# Exploring nanobody substitutions against a DUF2442 protein

The target is a DUF2442 domain-containing protein from Acidimicrobiales.

Target sequence: MDASRPPQAVEVQARQPFKLWIRFDDGVSGIVDLAEWSTRGVFTAWSDVSFFRTAHVRPYGAIAWGQDDALELDPTSMYMDLTGKSFEDLHPKPWPDLVS

Starting nanobody, numbered sequentially along the chain: QVQLVESGGGLVQPGGRLRLSCAASGFTFRGNNMQWYRQSPGTERELVAAIYGEPDYKDYGDSVKGRFTISRDNAKTTVYLEMNSLKPEDTATYYCSASVDWPLYWGRGTQVTVSS

Backbone model:
């Protein structure tokens, strides 16, 4: 109804190596490469292929792995990178205090 | 090292109000997306509110629209959640999160209990 919300992730699929296919509720889909993160901190868990395959979308739209959602990604940031859109492109109504 | 520290939780009666704070460090605060989530025992975390980049854009979960307000103070590197007209259903652990590039980072949470 109100079209001000950013598009939300509705489906993900793990792809090797360290790739993720994502589909959003506006029909956009694409593949992101997670390799940059795979050697950092908690994200080293992705080296376990069966864990990486647990990629799924939460009811609130975040992309998560595992049973307890210990690792999560922000789908809005991924959407902007996939499409090249800025936050303003997704929410064209500027705040009055920032733009007149 | 990203750190998020929540405070301001407590026990409050239905209809009451609380203000949560989340002090952030270890990343460039201005321009990053900040969120509040909550979780009750036996349920999944749910988004309560989000405040996005520049200019500030705010989004709210359906159950809190009109009652909760998210805001940020870039100088204090702090995000706030003003909670009004609290209901027993709002009882949960409230978590601050930050989106730094793609990863979501989490605070340890602060308990809010709404009880008559």
């Amino acid at each position: 109804m109100d079209a001000s919300r950013p598009p939300q992730a509705v489906e993900v699929q793990a792809r090797q190596p360290f790739k993720l296919w994502i589909r959003f509720d506006d029909g956009v889909s694409g593949i992101v490469d997670l390799a940059e993160w795979s050697t950092r901190g908690v994200f080293t868990a992705w080296s376990d292929v069966s864990f990486f395959r647990t990629a799924h979308v939460r009811p609130y739209g975040a992309i998560a792995w595992g049973q307890d959602d210990a690792l999560e990604l922000d789908p809005t940031s991924m959407y902007m990178d996939l499409t090249g859109k800025s936050f303003e492109d997704l929410h064209p109504k500027p705040w009055p205090d920032l733009v007149s | 090292q990203v750190q998020l520290v929540e405070s301001g939780g407590g026990l409050v009666q239905p209809g009451g109000r609380l203000r949560l704070s989340c002090a952030a460090s270890g990343f460039t605060f201005r321009g990053n997306n900040m969120q509040w989530y909550r979780q009750s025992p036996g349920t999944e975390r749910e988004l309560v509110a989000a405040i996005y980049g520049e200019p500030d854009y705010k989004d709210y979960g359906d159950s809190v629209k009109g009652r909760f307000t998210i805001s940020r103070d870039n100088a204090k590197t702090t995000v706030y959640l003003e909670m009004n007209s609290l209901k027993p259903e709002d009882t949960a652990t409230y978590y601050c999160s930050a989106s730094v590039d793609w990863p979501l980072y989490w605070g340890r949470g602060t308990q809010v209990t709404v009880s008559s």

None of these binders has been made or tested, and all structures and binding effects are predictions.

## Mutant 1

The binder changes tyrosine 57 to asparagine in CDR2, and aspartate 101 to phenylalanine, tryptophan 102 to leucine and tyrosine 105 to phenylalanine in CDR3. Tyr57 rests against the target's Phe87 and His91, Asp101 against its Trp37, and Trp102 in a pocket including Trp37, Ser77, Met78 and Asp81. Tyr105 has no steady contact.

Should the binder carry these substitutions, its predicted affinity falls sharply. No reliable pose emerges, perhaps because two contacting aromatic rings disappear together. The starting design remains the incumbent, the best so far.

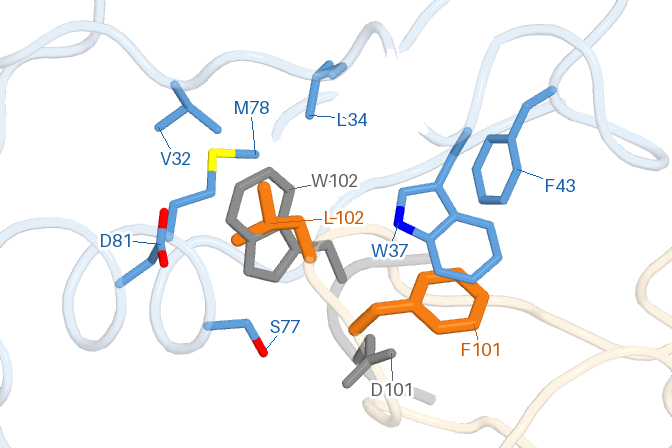
Tryptophan 102 to leucine and aspartate 101 to phenylalanine near the target's Trp37 and Met78, with old side chains gray, new ones orange and target residues blue. Here and below, any dashes link polar atoms that lie close in one sampled model; the text counts only contacts that most of the models share.

## Mutant 2

Next come proline 55 to isoleucine in CDR2 and valine 100 to glutamate in CDR3. Neither original residue steadily touches the target.

In this model, the pair appears to leave the binder much worse at binding, with no dependable placement. Lost contacts cannot explain this, though either residue might help shape its loop.

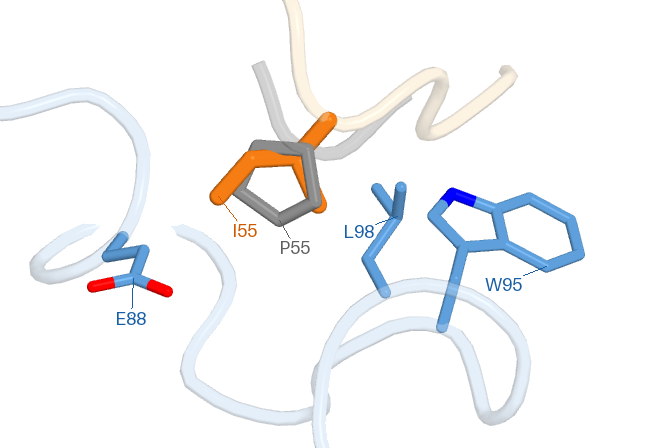
Proline 55 to isoleucine, overlaid on the earlier pose, with the target's Glu88, Trp95 and Leu98.

## Mutant 3

This mutant changes tyrosine 52 to arginine and lysine 58 to leucine in CDR2, and serine 99 to threonine and proline 103 to valine in CDR3. On the target, Tyr52 meets Phe87, Lys58 grazes Trp95, Ser99 hydrogen-bonds to Asp74, and Pro103 lies against Trp37, Phe43 and Leu73.

The predicted result, in short, is far better. The pose shifts: Arg52 reaches the target's Thr76 and Phe87, Leu58 grazes His91, Thr99 keeps the Asp74 bond, and Val103 settles against Phe43 and Leu71. The binder's Asp59 gains contact with the target's Pro6 and a hydrogen bond to His91, while its Asp101 and Trp102 each lose a hydrogen bond.

Valine plausibly suits its hydrophobic neighbors, and arginine the region near the acidic Asp74, but neither can take sole credit. All four substitutions carry forward in the new incumbent.

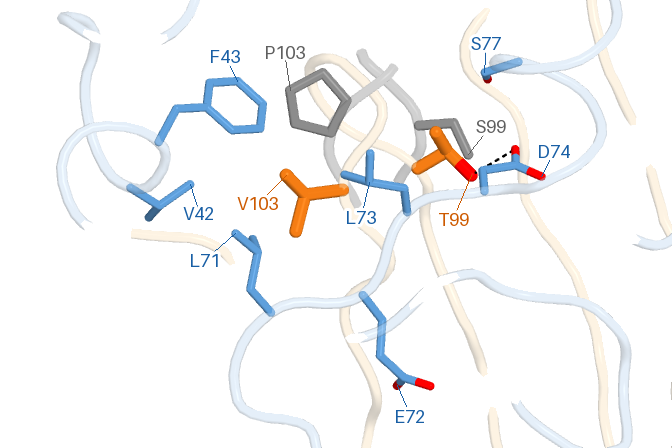
Proline 103 to valine and serine 99 to threonine near the target's Phe43, Leu71 and Asp74.

## Mutant 4

The substitutions are tyrosine 57 to glycine, threonine 99 to arginine, leucine 104 to isoleucine and tyrosine 105 to histidine. Tyr57 now touches the target's Phe87, Glu88 and His91, Thr99 bonds to Asp74, and Tyr105 brushes Val42. Leu104, in CDR3, lies along the target's Glu72, Leu73 and Asp74, pairing backbones with Glu72.

Swap these in and the binder is predicted to end up far weaker, its position unresolved. Glycine removes a whole ring, and arginine may be too long for threonine's place.

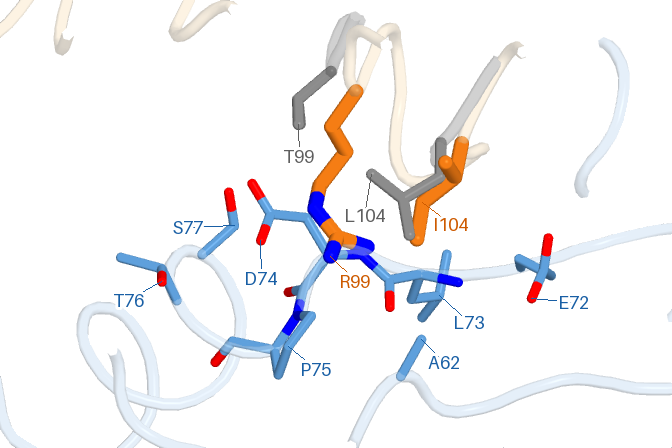
Leucine 104 to isoleucine and threonine 99 to arginine, overlaid on the earlier pose, near the target's Glu72 and Asp74.

## Mutant 5

CDR2 changes tyrosine 57 to alanine and leucine 58 to threonine. Tyr57 covers the target's Phe87, Glu88 and His91, whereas Leu58 only skims His91.

Against the incumbent, predicted affinity is much lower. Ala57 has no steady contact, and Thr58 skims the target's Trp95. The pose shifts, separating the binder's Asn33 from the target's Asp74 and Phe87, and Arg52 from Thr76. Losing the tyrosine ring is the likelier cause.

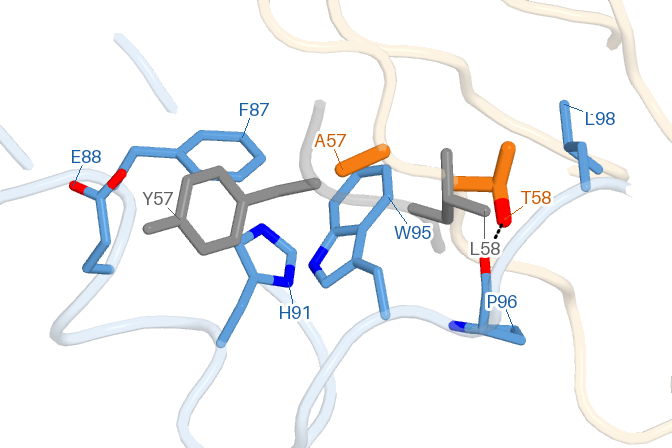
Tyrosine 57 to alanine and leucine 58 to threonine near the target's Phe87, His91 and Trp95.

## Mutant 6

Here the binder changes arginine 52 to methionine, tyrosine 57 to leucine, tryptophan 102 to arginine and valine 103 to glutamine. The first two residues share the target's Phe87, Trp102 fills its Trp37 pocket, and Val103 meets its Phe43 and Leu71.

With this combination, affinity is expected to drop steeply. The complex has no trustworthy arrangement. Putting polar groups against largely hydrophobic surfaces may contribute.

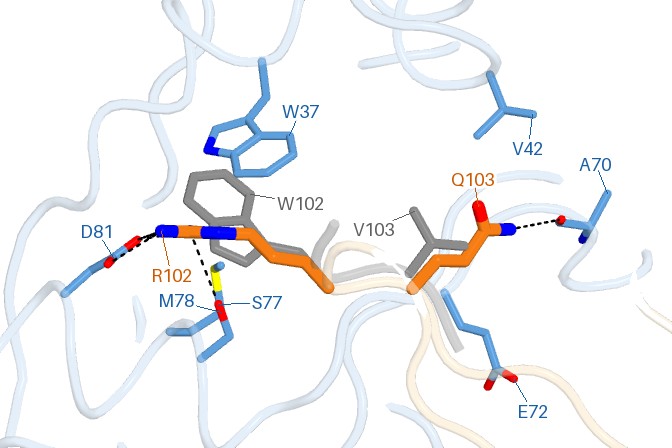
Tryptophan 102 to arginine and valine 103 to glutamine near the target's Trp37, Val42 and Asp81.

## Mutant 7

This mutant pairs asparagine 33 to threonine in CDR1 with leucine 104 to phenylalanine. Asn33 hydrogen-bonds to the target's Asp74 and touches Phe87, while Leu104 follows its Glu72–Asp74 stretch.

The modelled binder appears far worse at binding. Thr33 merely grazes Phe87. Phe104 keeps leucine's contacts and adds the target's Ala62 and Pro75, but the binder's Arg52 and Asp59 lose Thr76 and Pro6, respectively. The larger ring may gain local contact at the expense of fit elsewhere.

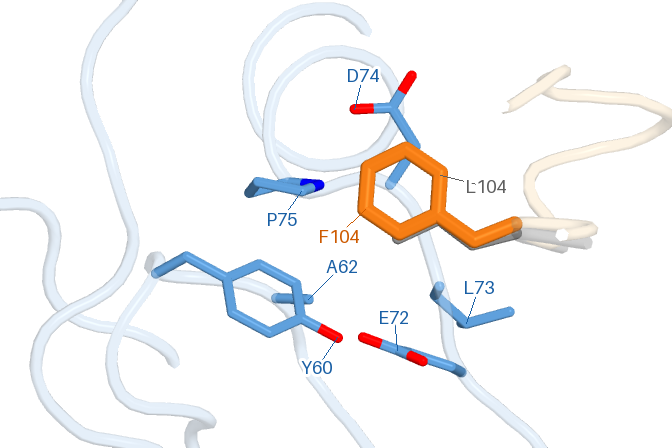
Leucine 104 to phenylalanine near the target's Ala62, Glu72 and Pro75.

## Mutant 8

The substitutions are aspartate 59 to glutamate in CDR2 and threonine 99 to arginine. Asp59 touches the target's Pro6 and hydrogen-bonds to His91, and Thr99 bonds to Asp74.

The prediction sums up as much worse, without a credible pose. Both replacements are longer and may overshoot their partners, even though arginine's charge complements Asp74.

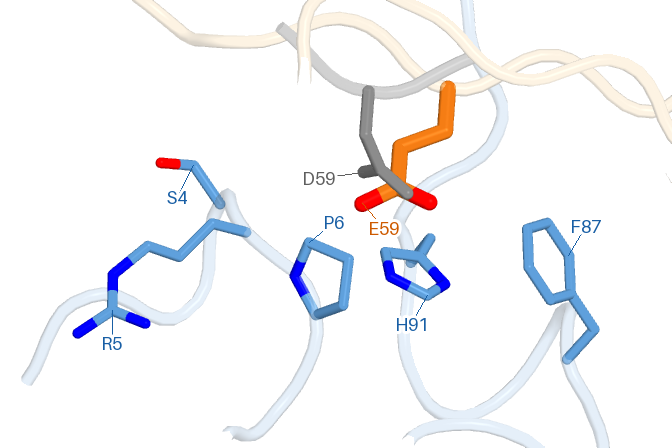
Aspartate 59 to glutamate near the target's Pro6 and His91.

## Mutant 9

The binder changes tyrosine 57 to leucine and leucine 104 to glutamate. Tyr57 leans on the target's Phe87, Glu88 and His91, and Leu104 on its Glu72, Leu73 and Asp74.

Introduce both and the predicted binder is far weaker, with its docking uncertain. Glutamate would face two acidic target residues, and leucine may be a poor stand-in for a flat ring.

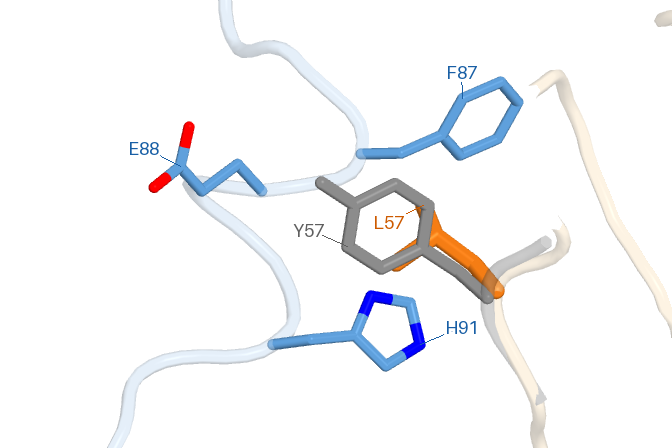
Tyrosine 57 to leucine, overlaid on the earlier pose, beside the target's Phe87, Glu88 and His91.

## Mutant 10

CDR3 changes threonine 99 to serine and tyrosine 105 to isoleucine. Thr99 bonds to the target's Asp74, and Tyr105 lightly touches Val42.

Computed affinity is far below the incumbent's. Ser99 keeps the bond, and Ile105 has no steady contact. The binder's Arg52 leaves the target's Thr76, and Asp59 sits less snugly against His91. These modest changes do not readily explain so large a decline.

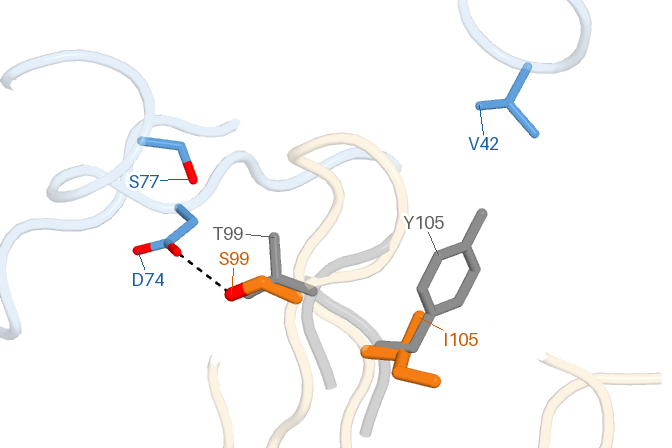
Threonine 99 to serine and tyrosine 105 to isoleucine with the target's Val42, Asp74 and Ser77.

## Mutant 11

This mutant combines glutamine 35 to phenylalanine in CDR1 with arginine 52 to glutamate, glycine 53 to asparagine and tyrosine 105 to glutamate. Arg52 contacts the target's Thr76 and Phe87, while Gln35, Gly53 and Tyr105 only brush its Asp74, Phe87 and Val42, respectively.

Should the binder take all four, its predicted affinity plunges. No convincing complex forms. Reversing the charge at position 52, near the target's Asp74, is one plausible contributor.

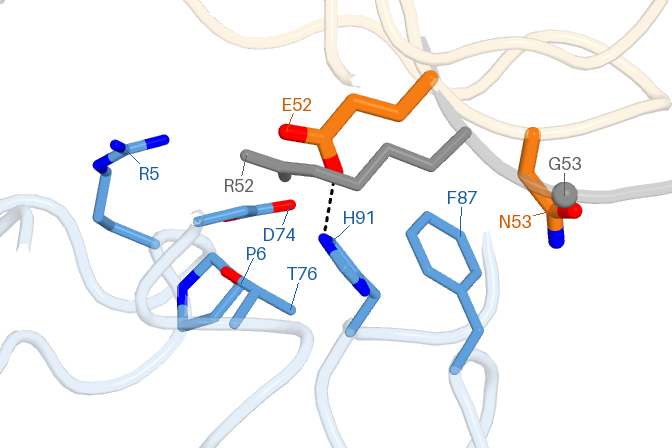
Arginine 52 to glutamate and glycine 53 to asparagine near the target's Asp74, Thr76 and Phe87.

## Mutant 12

Next are glycine 53 to phenylalanine and leucine 104 to valine. Gly53 skims the target's Phe87, and Leu104 runs alongside its Glu72–Asp74 stretch.

In the model, these leave the binder much poorer at binding, with no settled orientation. CDR2 may need glycine's flexibility, or valine may fit less well than leucine.

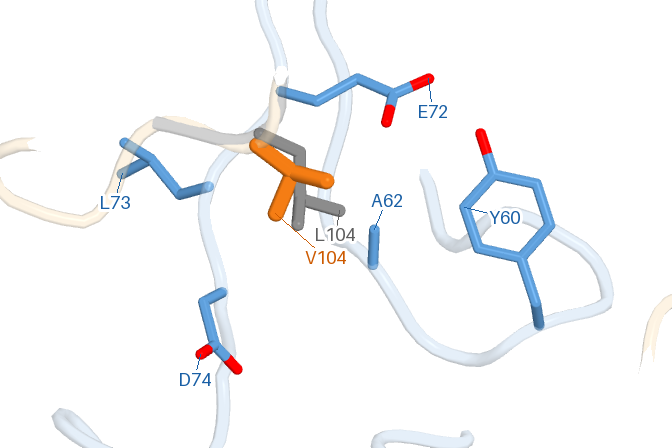
Leucine 104 to valine near the target's Glu72, Leu73 and Asp74.

## Mutant 13

The binder changes arginine 52 to tyrosine, threonine 99 to serine, aspartate 101 to glycine and tryptophan 102 to arginine. On the target, Arg52 meets Thr76 and Phe87, Thr99 bonds to Asp74, Asp101 touches Trp37, and Trp102 occupies the adjoining pocket.

Summed up, the forecast is far worse. Tyr52 trades the target's Thr76 for His91, Ser99 keeps its bond, and Gly101 only grazes Phe43. Arg102 forms a salt bridge with the target's Asp81 but loses Leu34, and the binder's Tyr57 leaves Phe87. The new charge pair apparently cannot offset the lost packing.

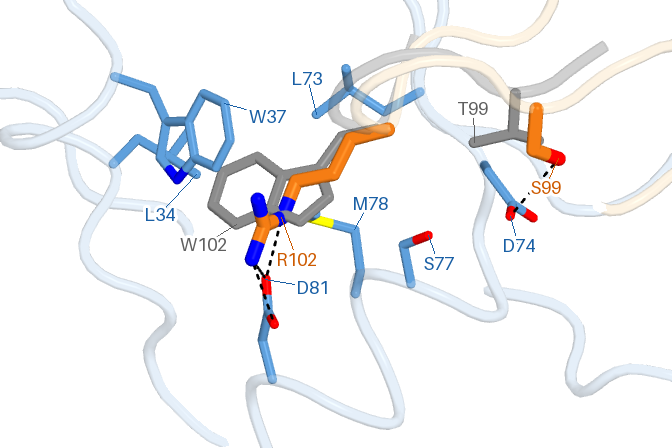
Tryptophan 102 to arginine and threonine 99 to serine near the target's Trp37, Asp74 and Asp81.

## Mutant 14

The substitutions are glycine 53 to alanine, tyrosine 57 to aspartate, aspartate 59 to glutamate and tyrosine 105 to lysine. Tyr57 and Asp59 both engage the target's His91, while Gly53 and Tyr105 lightly touch its Phe87 and Val42.

Swap these in and the binder comes out far weaker in the prediction, lacking a reliable pose. Asp57 replaces a ring with a negative charge beside the target's Glu88, a likely mismatch.

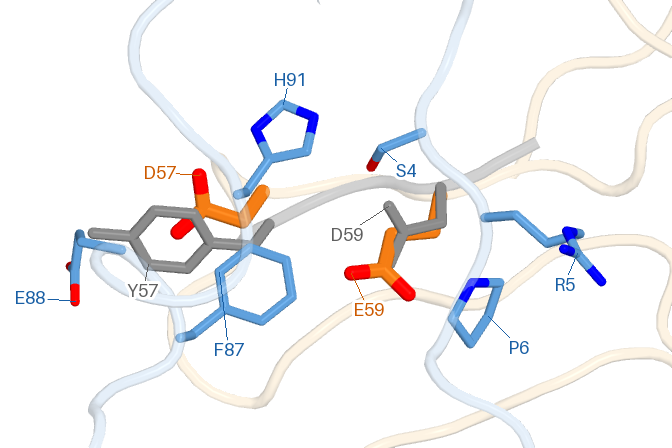
Aspartate 59 to glutamate and tyrosine 57 to aspartate near the target's Pro6, Glu88 and His91.

## Mutant 15

This mutant changes asparagine 33 to serine and tryptophan 102 to tyrosine. Asn33 bonds to the target's Asp74 and touches Phe87. Trp102 contacts its Leu34, Trp37, Ser77, Met78 and Asp81, and pairs backbones with Asp74.

Predicted affinity is higher than the incumbent's. Tyr102 gives up Leu34 but retains Trp37, Ser77, Met78 and the backbone pairing, and hydrogen-bonds to Asp81. Ser33 only brushes Phe87, while the binder's Arg52 gains a salt bridge with Asp74.

Tyrosine seems to suit a hydrophobic pocket with an acidic edge, and the smaller serine may give arginine access to Asp74. Their contributions cannot be separated, and both carry forward in the new incumbent.

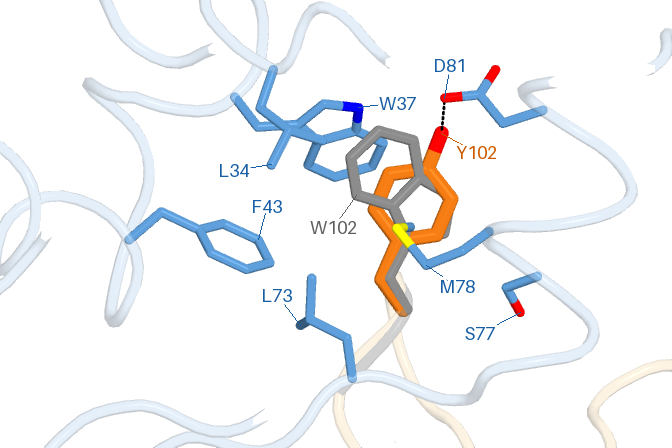
Tryptophan 102 to tyrosine near the target's Trp37, Met78 and Asp81.

## Mutant 16

CDR3 changes threonine 99 to serine and tyrosine 102 to tryptophan. Thr99 hydrogen-bonds to the target's Asp74, and Tyr102 to its Asp81.

If the binder carries both, its affinity is predicted to fall a long way. Ser99 keeps its bond, while Trp102 regains the target's Leu34 but loses the Asp81 bond. In the binder's framework, Leu47 parts from the target's Pro6, and Asp62 loses a salt bridge with Arg5. Threonine's methyl group and tyrosine's hydroxyl may both help seat the binder.

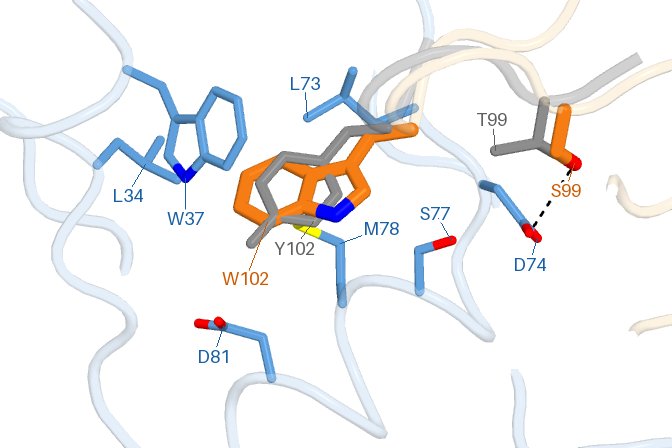
Tyrosine 102 to tryptophan and threonine 99 to serine near the target's Leu34, Asp74 and Asp81.

## Mutant 17

Here the binder changes tyrosine 57 to lysine and valine 103 to tyrosine. Tyr57 lies against the target's Phe87, Glu88 and His91, and Val103 against its Phe43 and Leu71.

In this model, binding appears much worse, and the placement is uncertain. Lysine lacks a broad packing face, and tyrosine may crowd valine's niche.

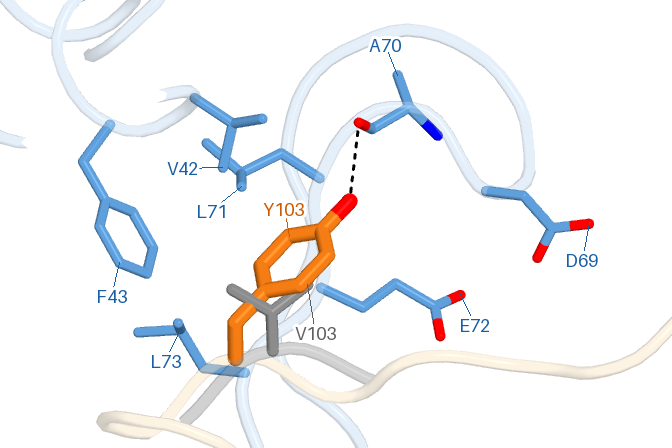
Valine 103 to tyrosine near the target's Phe43 and Leu71.

## Mutant 18

CDR2 changes arginine 52 to isoleucine and glycine 53 to serine. Arg52 forms a salt bridge with the target's Asp74, hydrogen-bonds to Thr76 and touches Phe87, which Gly53 grazes.

The computed verdict is far worse. Ile52 meets the target's Phe87 and His91, and Ser53 has no steady contact. The binder's Tyr102 sits closer against the target's Asp81, but Asp62 loses its bridge to Arg5. Hydrophobic contact probably cannot replace arginine's polar interactions.

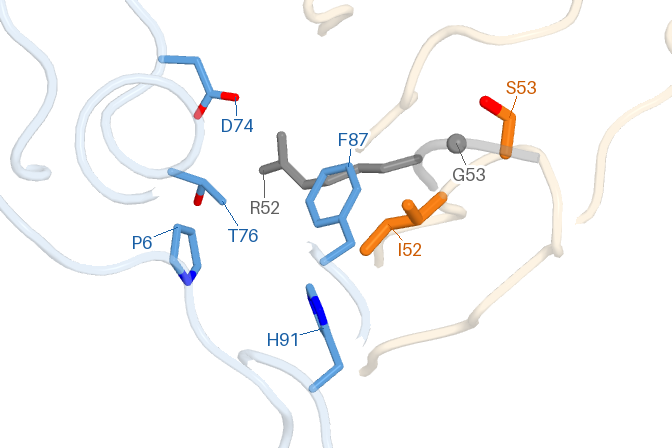
Arginine 52 to isoleucine and glycine 53 to serine near the target's Asp74, Thr76 and Phe87.

## Mutant 19

The substitutions are arginine 30 to serine and glycine 31 to isoleucine in CDR1, plus arginine 52 to tyrosine and tyrosine 102 to tryptophan. The CDR1 pair has no steady contact, while Arg52 bonds to the target's Asp74 and Thr76, and Tyr102 to its Asp81.

Make these swaps and the binder is predicted to end up weaker. Ser30 and Ile31 stay off the target. Tyr52 touches its Phe87 and His91, and Trp102 adds Leu34 and Leu73, but the side-chain bonds to Asp74, Thr76 and Asp81 from these positions vanish. Their loss likely outweighs the extra packing.

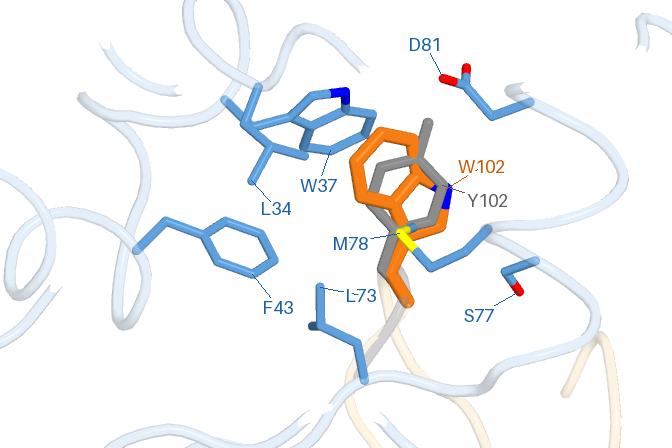
Tyrosine 102 to tryptophan near the target's Leu34, Leu73 and Asp81.

## The resulting design

The best design overall is mutant 15, predicted to bind far better than the start, with a confidently modelled interface. It carries Ser33, Arg52, Leu58, Thr99, Tyr102 and Val103.

Final sequence: QVQLVESGGGLVQPGGRLRLSCAASGFTFRGNSMQWYRQSPGTERELVAAIRGEPDYLDYGDSVKGRFTISRDNAKTTVYLEMNSLKPEDTATYYCSATVDYVLYWGRGTQVTVSS

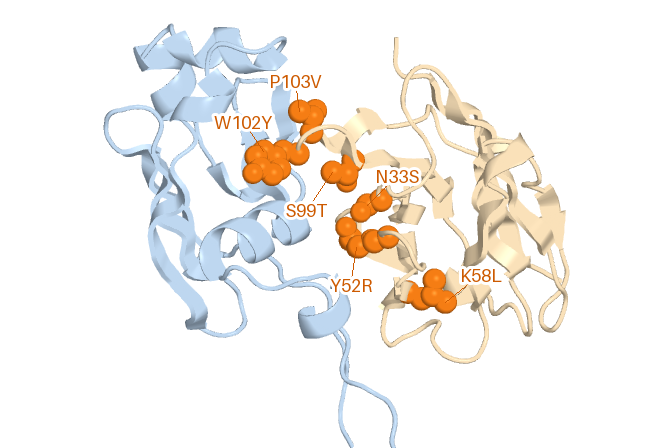
The whole final complex, with the target pale blue, the binder pale orange and side chains that differ from the start as orange spheres.

## What this target wants

Every mutant combines substitutions, so preferences at single positions are inferences. In CDR3, the predictions favor a small hydroxyl residue at 99, apparently threonine, against the target's Asp74. Position 102 suits an aromatic ring that meets the target's Trp37 and Met78 and bonds to Asp81, as tyrosine does. A compact hydrophobic residue at 103 fits the target's Phe43 and Leu71, and leucine at 104 fits its Glu72–Asp74 stretch. The backbones of 102 and 104 pair with that same stretch.

In CDR2, the predictions favor arginine at 52 for the target's Asp74 and Thr76, with a small serine nearby at CDR1 position 33. They also favor keeping Gly53, Tyr57 against the target's Phe87 and His91, and the short Asp59 bonded to His91. The framework contributes too: the binder's Tyr37, Arg45 and Trp106 meet the target's Tyr60, and its Asp62 pairs with Arg5.

The predictions disfavor removing the ring at 57, lengthening 59 or 99, putting large or polar residues at 103, and placing negative charge beside the target's Glu72, Asp74 or Glu88. They also caution against judging a substitution by one added contact, since local gains repeatedly accompany losses elsewhere.